# Designing a minibinder against a CopG domain protein

How can a small protein grip a surface that is both greasy and charged? The site on our target, a ribbon-helix-helix CopG domain-containing protein from Candidatus Bathyarchaeota archaeon RBG_13_52_12, mixes aliphatic and aromatic side chains with basic ones. A binder has to cover the former without stranding the latter away from water.

Target sequence: MPRDKTVTRTFSMRKDLVEALEKEARSRGISTSALMNQTIERIVRQVWPSEKTGVIVIGHYVIKDLLDHMSPEDLRKIAALSAQRHKARASILYGTEQRLESVLEMMDKVTGPYFGWFTFTHSDKGRDHRILLYHSMGIGWSIWLEAYFVSFFMEMLEIPVKSSYTESNVVLEFRA

Starting binder, 64 residues in three helices: MRWRRSSRRSNRAKARLARRLRRLLRAYESGDGGSAASADDLRRLARPAREQFSPAELAQFIFA

Co-folded model of the target and the binder:
Amino acid sequence: MPRDKTVTRTFSMRKDLVEALEKEARSRGISTSALMNQTIERIVRQVWPSEKTGVIVIGHYVIKDLLDHMSPEDLRKIAALSAQRHKARASILYGTEQRLESVLEMMDKVTGPYFGWFTFTHSDKGRDHRILLYHSMGIGWSIWLEAYFVSFFMEMLEIPVKSSYTESNVVLEFRA
Amino acid sequence: MRWRRSSRRSNRAKARLARRLRRLLRAYESGDGGSAASADDLRRLARPAREQFSPAELAQFIFA
């Protein structure tokens, strides 16, 4: 179906759930229908698959506190191992080589919004690309993210990446 | 008439496939850097997985 098609269906729902949904919709300044569509899309595309993949929900401060007690060396080792594991999974599950566009889409649609790793921004001018990964999980997460994506881009795409970071963001620059 | 029975069968089949994928990924990664047997099992399951899951859904198994 084209993405602009809609259908109407009626459901019985508990009164307290309807009231909570309506309150949240008002708080966001959108219709109850719009919030329902957004919520169901998140459930169908992100939540239900994650229940089967072993993803957990954990607080930002728990992660930050853990990372703050790890050495940069250990963070980089773990990041590189994770990148290798994820490249191996991608090679098997997709069955084909991945292109830059596919990796950018994975970052924009999955690791950013669903896994909550960062807010993703990407820009390009000719062959020069710049990615900004913004987060609030501290310097240890920036170290991990930098090491992870430098390794992931080399493993998946054979693209060398120039990078830098602060406590709250990582910058990745490359030519493609 | 709604396709209620058909949708439940499809959801159950997809759920079973997801559980098998997670199990095989764990076995592959626990076998000292991924055994060849575990990788072959994953490849065999990957074909039907590509039919049942979108690329974005597969990415969730990749990054989990």

Nothing here is assayed; all structures and effects on binding are a model's predictions. Mutations are always in the binder, and each mutant is compared with the parent, the best design so far.

## 1. R19E/A39L

Neither R19 in helix 1 nor A39 in helix 2 steadily touches the target. Does R19E/A39L undermine what the starting design does well? No, it is predicted to build on it, and this mutant becomes the parent. L39 reaches target I92, while E19 grazes target K52. Extra hydrophobic burial and a more compatible charge could both contribute.

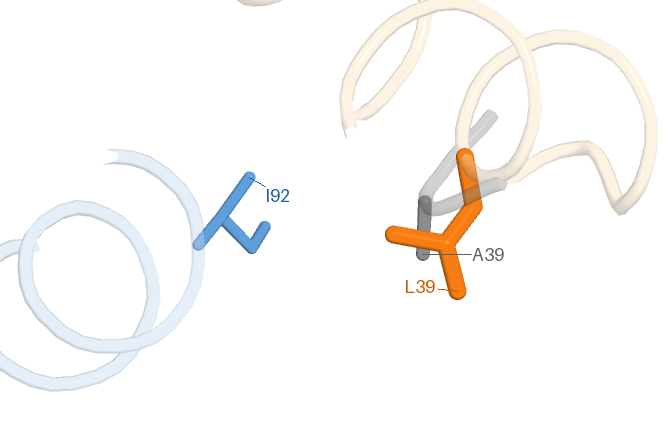
A39L beside target I92, with the old side chain gray, the new one orange and target residues blue. Throughout, dashed lines are the polar contacts of just the one model drawn; a bond that most other predictions lack is treated as absent in the text.

## 2. L58I/A64H

L58 rests on target Y94; the terminal A64 touches target T53, and its backbone hydrogen-bonds to target R89. Does L58I/A64H bind more tightly than the parent? No, less tightly, the model says. I58 adds target L93 and H64 hydrogen-bonds to T53, but the bond to R89 disappears, as does binder R22's bond to the target backbone. The losses may outweigh the gains.

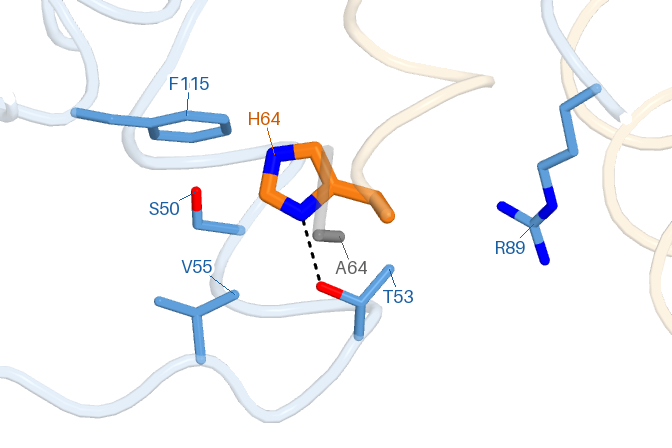
A64H with target S50, T53, V55, R89 and F115.

## 3. E29Y/A64K

E29 lies against target R85 and forms a salt bridge with target R89, which A64's backbone also holds. Would E29Y/A64K compromise the binder's hold? Yes, by prediction it would. Y29 offers R89 only a neutral hydrogen bond, and K64 bonds to target S50 instead of R89. That arginine probably misses its former partners.

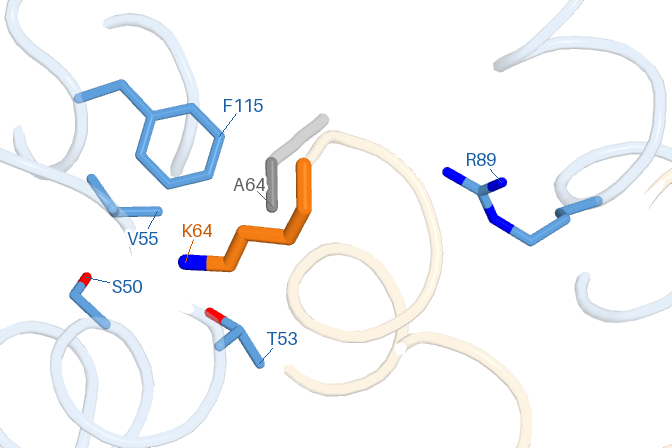
A64K with target S50, T53, V55, R89 and F115.

## 4. R22L/R50M

Binder R22 and R50 hydrogen-bond to the target backbone at K52 and L93, respectively. Is there any binding penalty from R22L/R50M? Yes, a large predicted one. L22 still touches target T53 and M50 touches L93, but neither side chain can donate a hydrogen bond, which likely explains the cost.

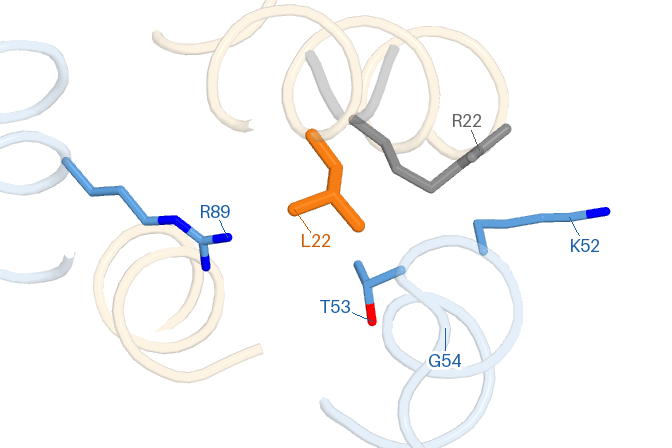
R22L with target K52, T53, G54 and R89.

## 5. Q60E/I62R

Q60 hydrogen-bonds to the backbone of target R45, and I62 nestles among target H86, R89, A90 and Y94. Does Q60E/I62R improve on the parent's binding? No, computed binding is far weaker. E60 bonds to target Y114, but R62 loses R89, backbone bond included, and Y94. A positive charge in this snug spot near R89 is the likely problem.

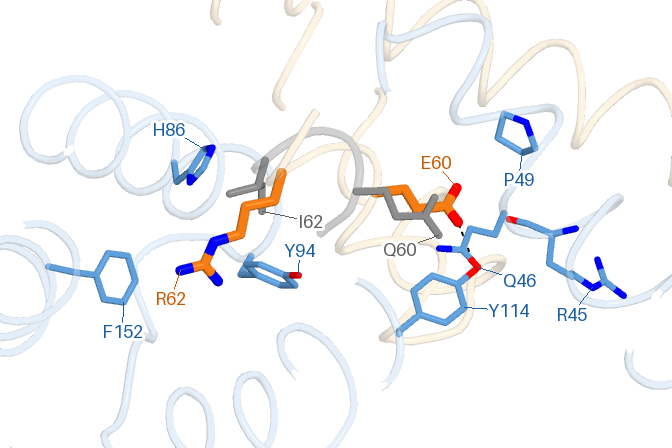
I62R and Q60E with target R45, Q46, H86, Y94, Y114 and F152.

## 6. R43F/Q60I

R43 only brushes target I92, while Q60 meets target R45 and Q46. Would R43F/Q60I outcompete the parent? Probably not; they look evenly matched in the model, so the parent stays. F43 settles on I92, and I60 on target T53 and Y114, perhaps just repaying the lost hydrogen bond to R45.

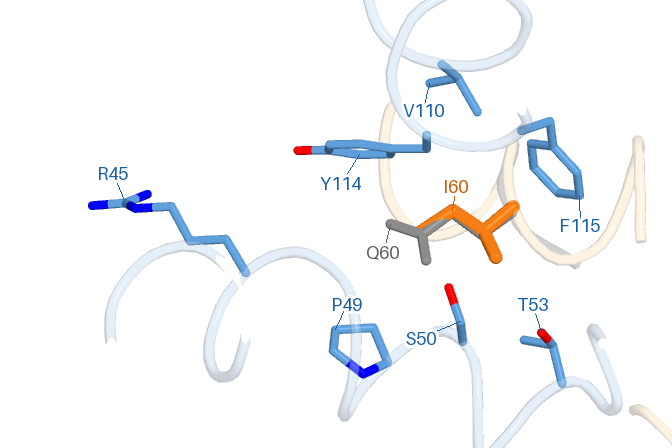
Q60I with target R45, T53, Y114 and their neighbors.

## 7. L39E/A56Q

L39 covers target I92, and A56 skims target V110. Does L39E/A56Q undermine the parent's grip? No, it is predicted to keep pace, without replacing the parent. E39 largely lets go of I92, but binder R43 leans in, and Q56 hydrogen-bonds to target E105. These changes may cancel.

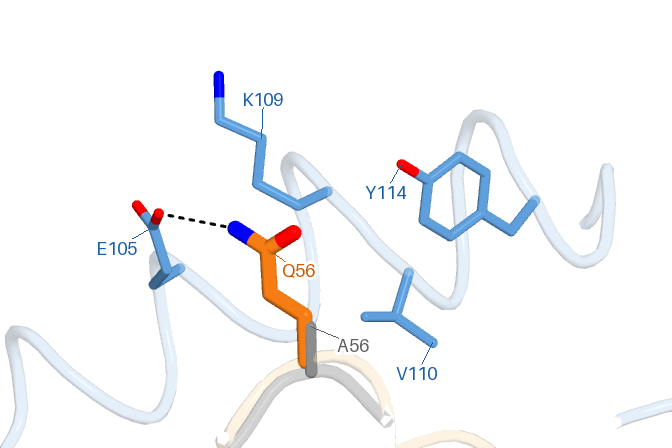
A56Q with target E105, K109, V110 and Y114.

## 8. E29A/A46S

E29 pairs with target R89, and A46 sits against target L93. Does E29A/A46S bind more tightly? No, much less tightly, by prediction. A29 has no lasting contact, and binder F61 loses its backbone bond to R89. S46 places a hydroxyl against target I92 and L93. Both the missing salt bridge and the misplaced polarity could hurt.

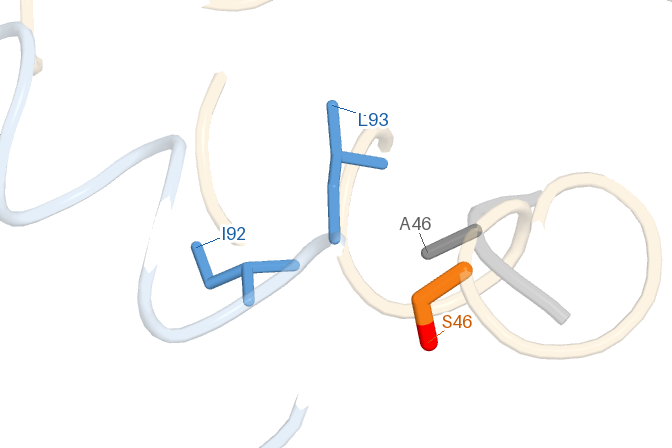
A46S with target I92 and L93.

## 9. I62V/A64I

I62 touches target H86, R89, A90 and Y94, and A64 touches target T53. Would I62V/A64I loosen the hold? That is unlikely; the modelled hold stays about the same, and we keep the parent. V62 gives up some packing, while I64 finds target F115. Both backbones still bond to R89, which may explain the tolerance.

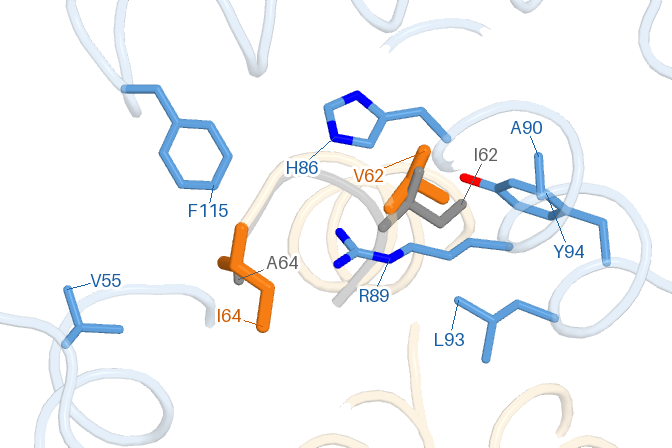
I62V and A64I with target H86, R89, A90, Y94, F115 and their neighbors.

## 10. L42R/R50E

L42 leans on target I92, while R50 lies across target L93 and Y94 and bonds to the L93 backbone. Does L42R/R50E carry a penalty? Yes, a severe predicted one. The model cannot place this binder reliably, so we have no contacts to read. Chemically, arginine is a poor partner for isoleucine, and glutamate cannot donate a bond to a backbone carbonyl.

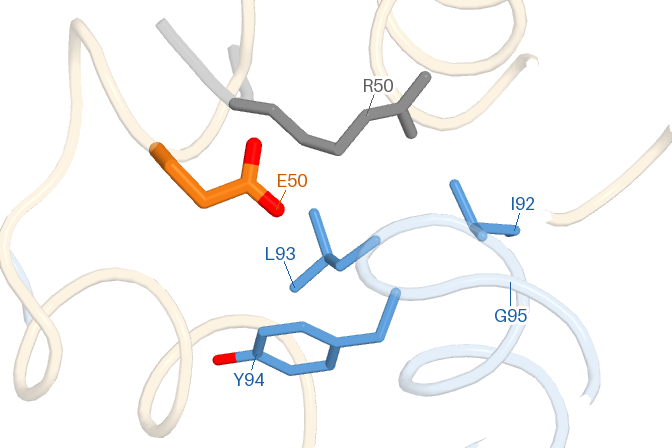
R50E with target I92, L93, Y94 and G95.

## 11. E29D/L39I

E29 meets target R85 and R89, and L39 meets target I92. Is E29D/L39I a tighter binder than the parent? No, predicted binding is weaker. D29 forms salt bridges with both arginines, but I39 hardly reaches I92. That lost packing may matter, although the L39E mutant tolerates a similar loss, so the shorter acid is also suspect.

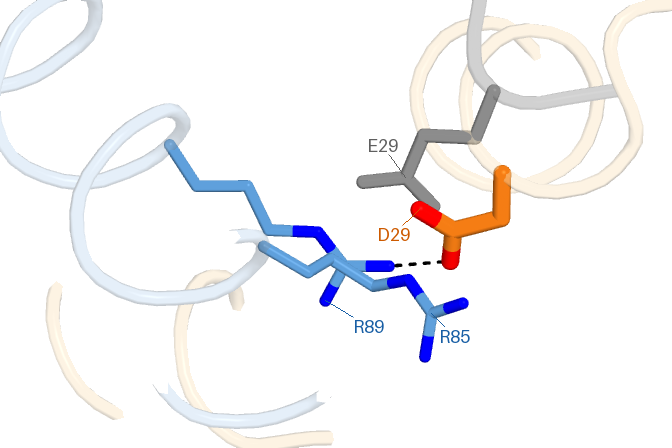
E29D with target R85 and R89.

## 12. L42I/A59F

L42 contacts target I92, and the small A59 contacts target V110. Would L42I/A59F outcompete the parent? No, it is expected to lose badly. No trustworthy bound structure emerges. Phenylalanine may not fit where alanine does, though we cannot separate that from the altered branching at 42.

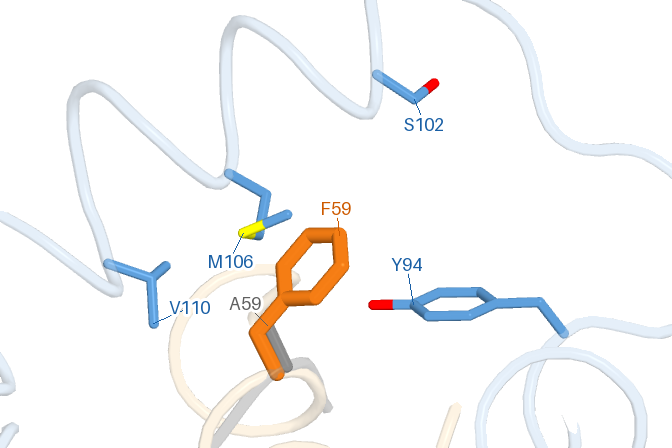
A59F with target Y94, S102, M106 and V110.

## 13. E19R/E29D

E19 grazes target K52, and E29 pairs with target R89. Does E19R/E29D undermine the parent's binding? Yes, according to the model. The restored R19 puts a positive charge near K52, a plausible source of repulsion. D29 again bridges target R85 and R89, so its contacts reveal no obvious fault.

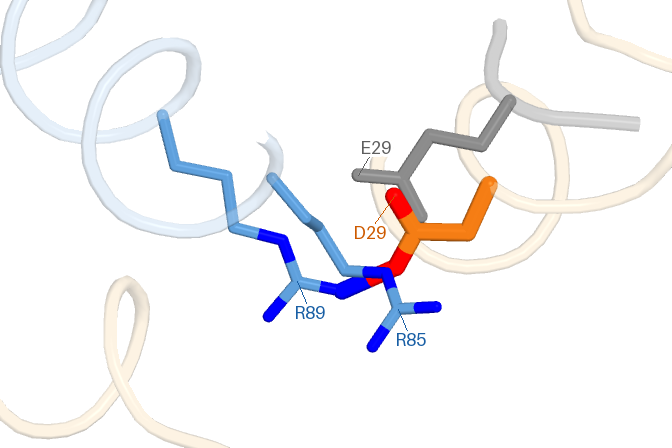
E29D with target R85 and R89.

## 14. L25P/F61V

L25 lightly touches target R89; F61 rests on target T53 and bonds to R89 through its backbone. Does L25P/F61V bind more tightly? No, far less tightly, by prediction, and its placement is too uncertain to interpret. Proline probably disrupts helix 1, and valine offers much less surface than phenylalanine.

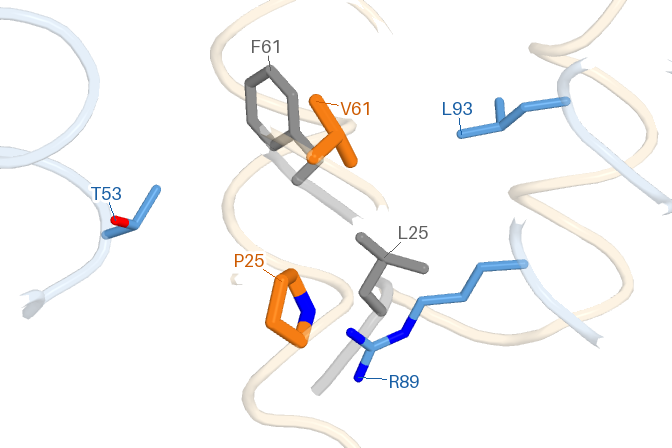
F61V and L25P with target T53, R89 and L93.

## 15. E57R/L58Q

E57 lies against target R45, and L58 against target Y94. Would E57R/L58Q compromise the hold? Yes, and the predicted damage is large. R57 keeps no steady contact. Q58 hydrogen-bonds to Y94, but the backbone bonds from binder P55 to Y94 and from binder F61 to target R89 vanish, suggesting that helix 3 is less well seated.

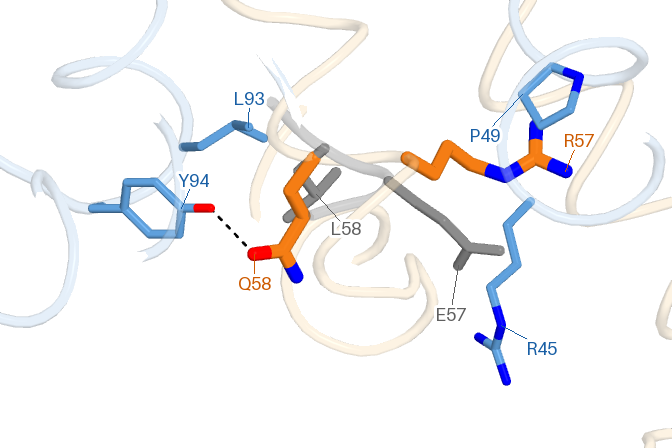
L58Q and E57R with target R45, P49, L93 and Y94.

## 16. E29P/L42F

E29 supplies the salt bridge to target R89, and L42 covers target I92. Is there a penalty for E29P/L42F? Yes, the model predicts a heavy one. F42 extends to target L93, while P29 meets target R85 and R89 only through backbone hydrogen bonds. Losing the charge and straining the helix are plausible causes, as is the extra bulk at 42.

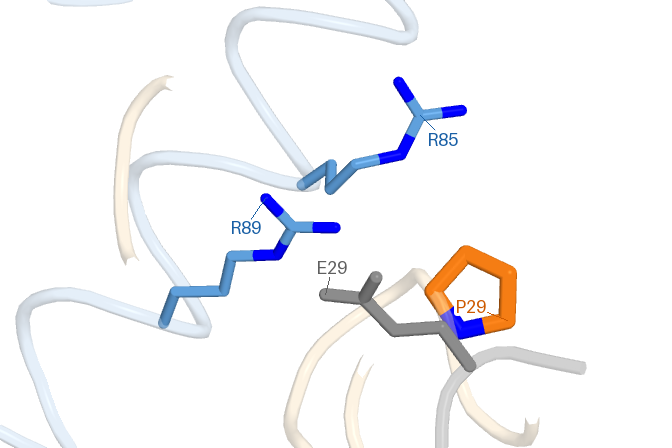
E29P with target R85 and R89.

## 17. E29D/L58I

E29 touches target R85 and R89, and L58 touches target Y94. Does E29D/L58I strengthen binding? No, computed binding is weaker. D29 keeps the R89 salt bridge but leaves R85, and I58 adds target L93. Every E29D mutant so far has fallen behind, which suggests that glutamate's length matters, though the mutation is never tested alone.

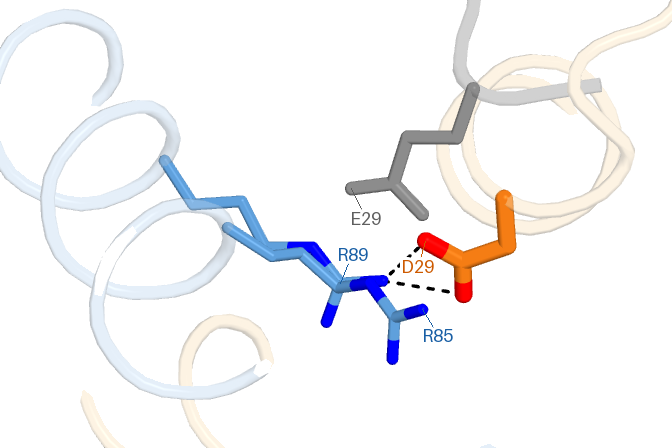
E29D with target R85 and R89.

## 18. E19K/L58R

E19 sits at the edge of target K52, and L58 rests on target Y94. Would E19K/L58R outcompete the parent? No, it is predicted to lose by a wide margin. K19 makes no stable contact. R58 bonds to the backbone of target L93, while binder R50 loses that same bond and binder A46 leaves L93. The new arginine seems to displace useful contacts.

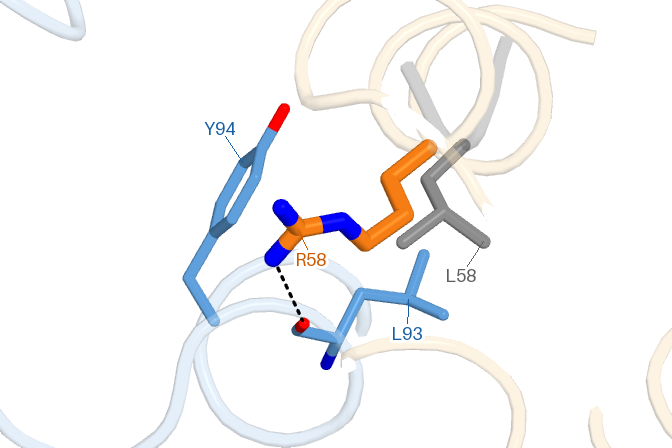
L58R with target L93 and Y94.

## 19. Q60R/I62V

Q60 meets target R45 and Q46, and I62 sits among target H86, R89, A90 and Y94. Does Q60R/I62V undermine what the parent does well? No, it is predicted to build on it, and this mutant takes over. R60 lies on target Y114, while V62 loses Y94 but keeps the rest, including the backbone bond to R89. Since I62V brings no net gain in mutant 9, arginine against the aromatic ring is the likelier source, though neither mutation is isolated.

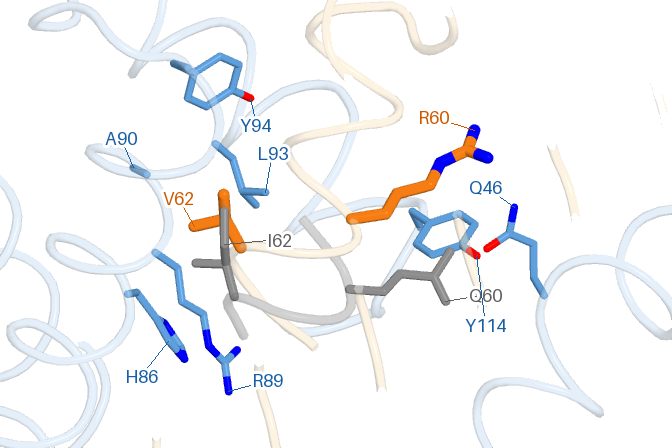
I62V and Q60R with target Q46, H86, R89, A90, Y94 and Y114.

## What does this target want?

The best design carries R19E/A39L/Q60R/I62V. It is predicted to bind far better than the starting design, and the model is confident about its interface.

Final sequence: MRWRRSSRRSNRAKARLAERLRRLLRAYESGDGGSAASLDDLRRLARPAREQFSPAELARFVFA

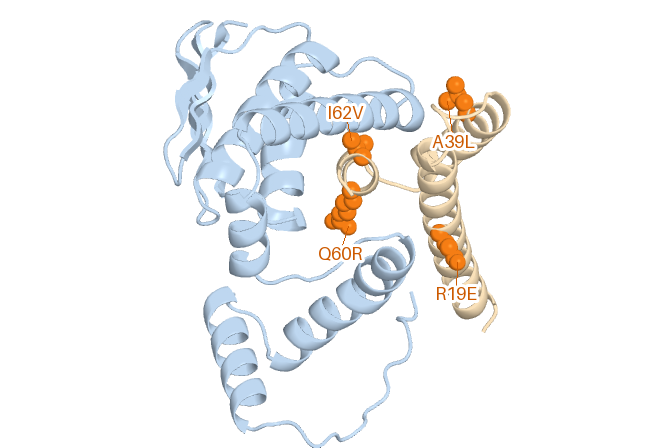
The final complex, with the target pale blue, the binder pale orange and side chains that differ from the start as orange spheres.

Because mutations come in pairs, preferences at single positions remain inferences. The predictions favor surrounding target R89 with a glutamate at binder position 29 and backbone hydrogen bonds from positions 61, 62 and 64. Valine or isoleucine suits 62, and binder F63, never mutated, sits among target H86, M106, T111, F115 and F152.

Over target I92, L93 and Y94, they favor nonpolar cover from binder Y28, L39, L42, A46 and L58, with R50 donating hydrogen bonds to the target backbone. Near target V110 they favor a small residue at binder position 59, and beside target Y114 an arginine at 60. Binder R22 also seems worth keeping against target T53.

The predictions argue against positive charge at binder positions 19, 42, 58 and 62, shortening or neutralizing E29, replacing R50, and putting proline in helix 1. Above all, they disfavor new contacts that come at the expense of the bonds to target R89 and the L93 backbone.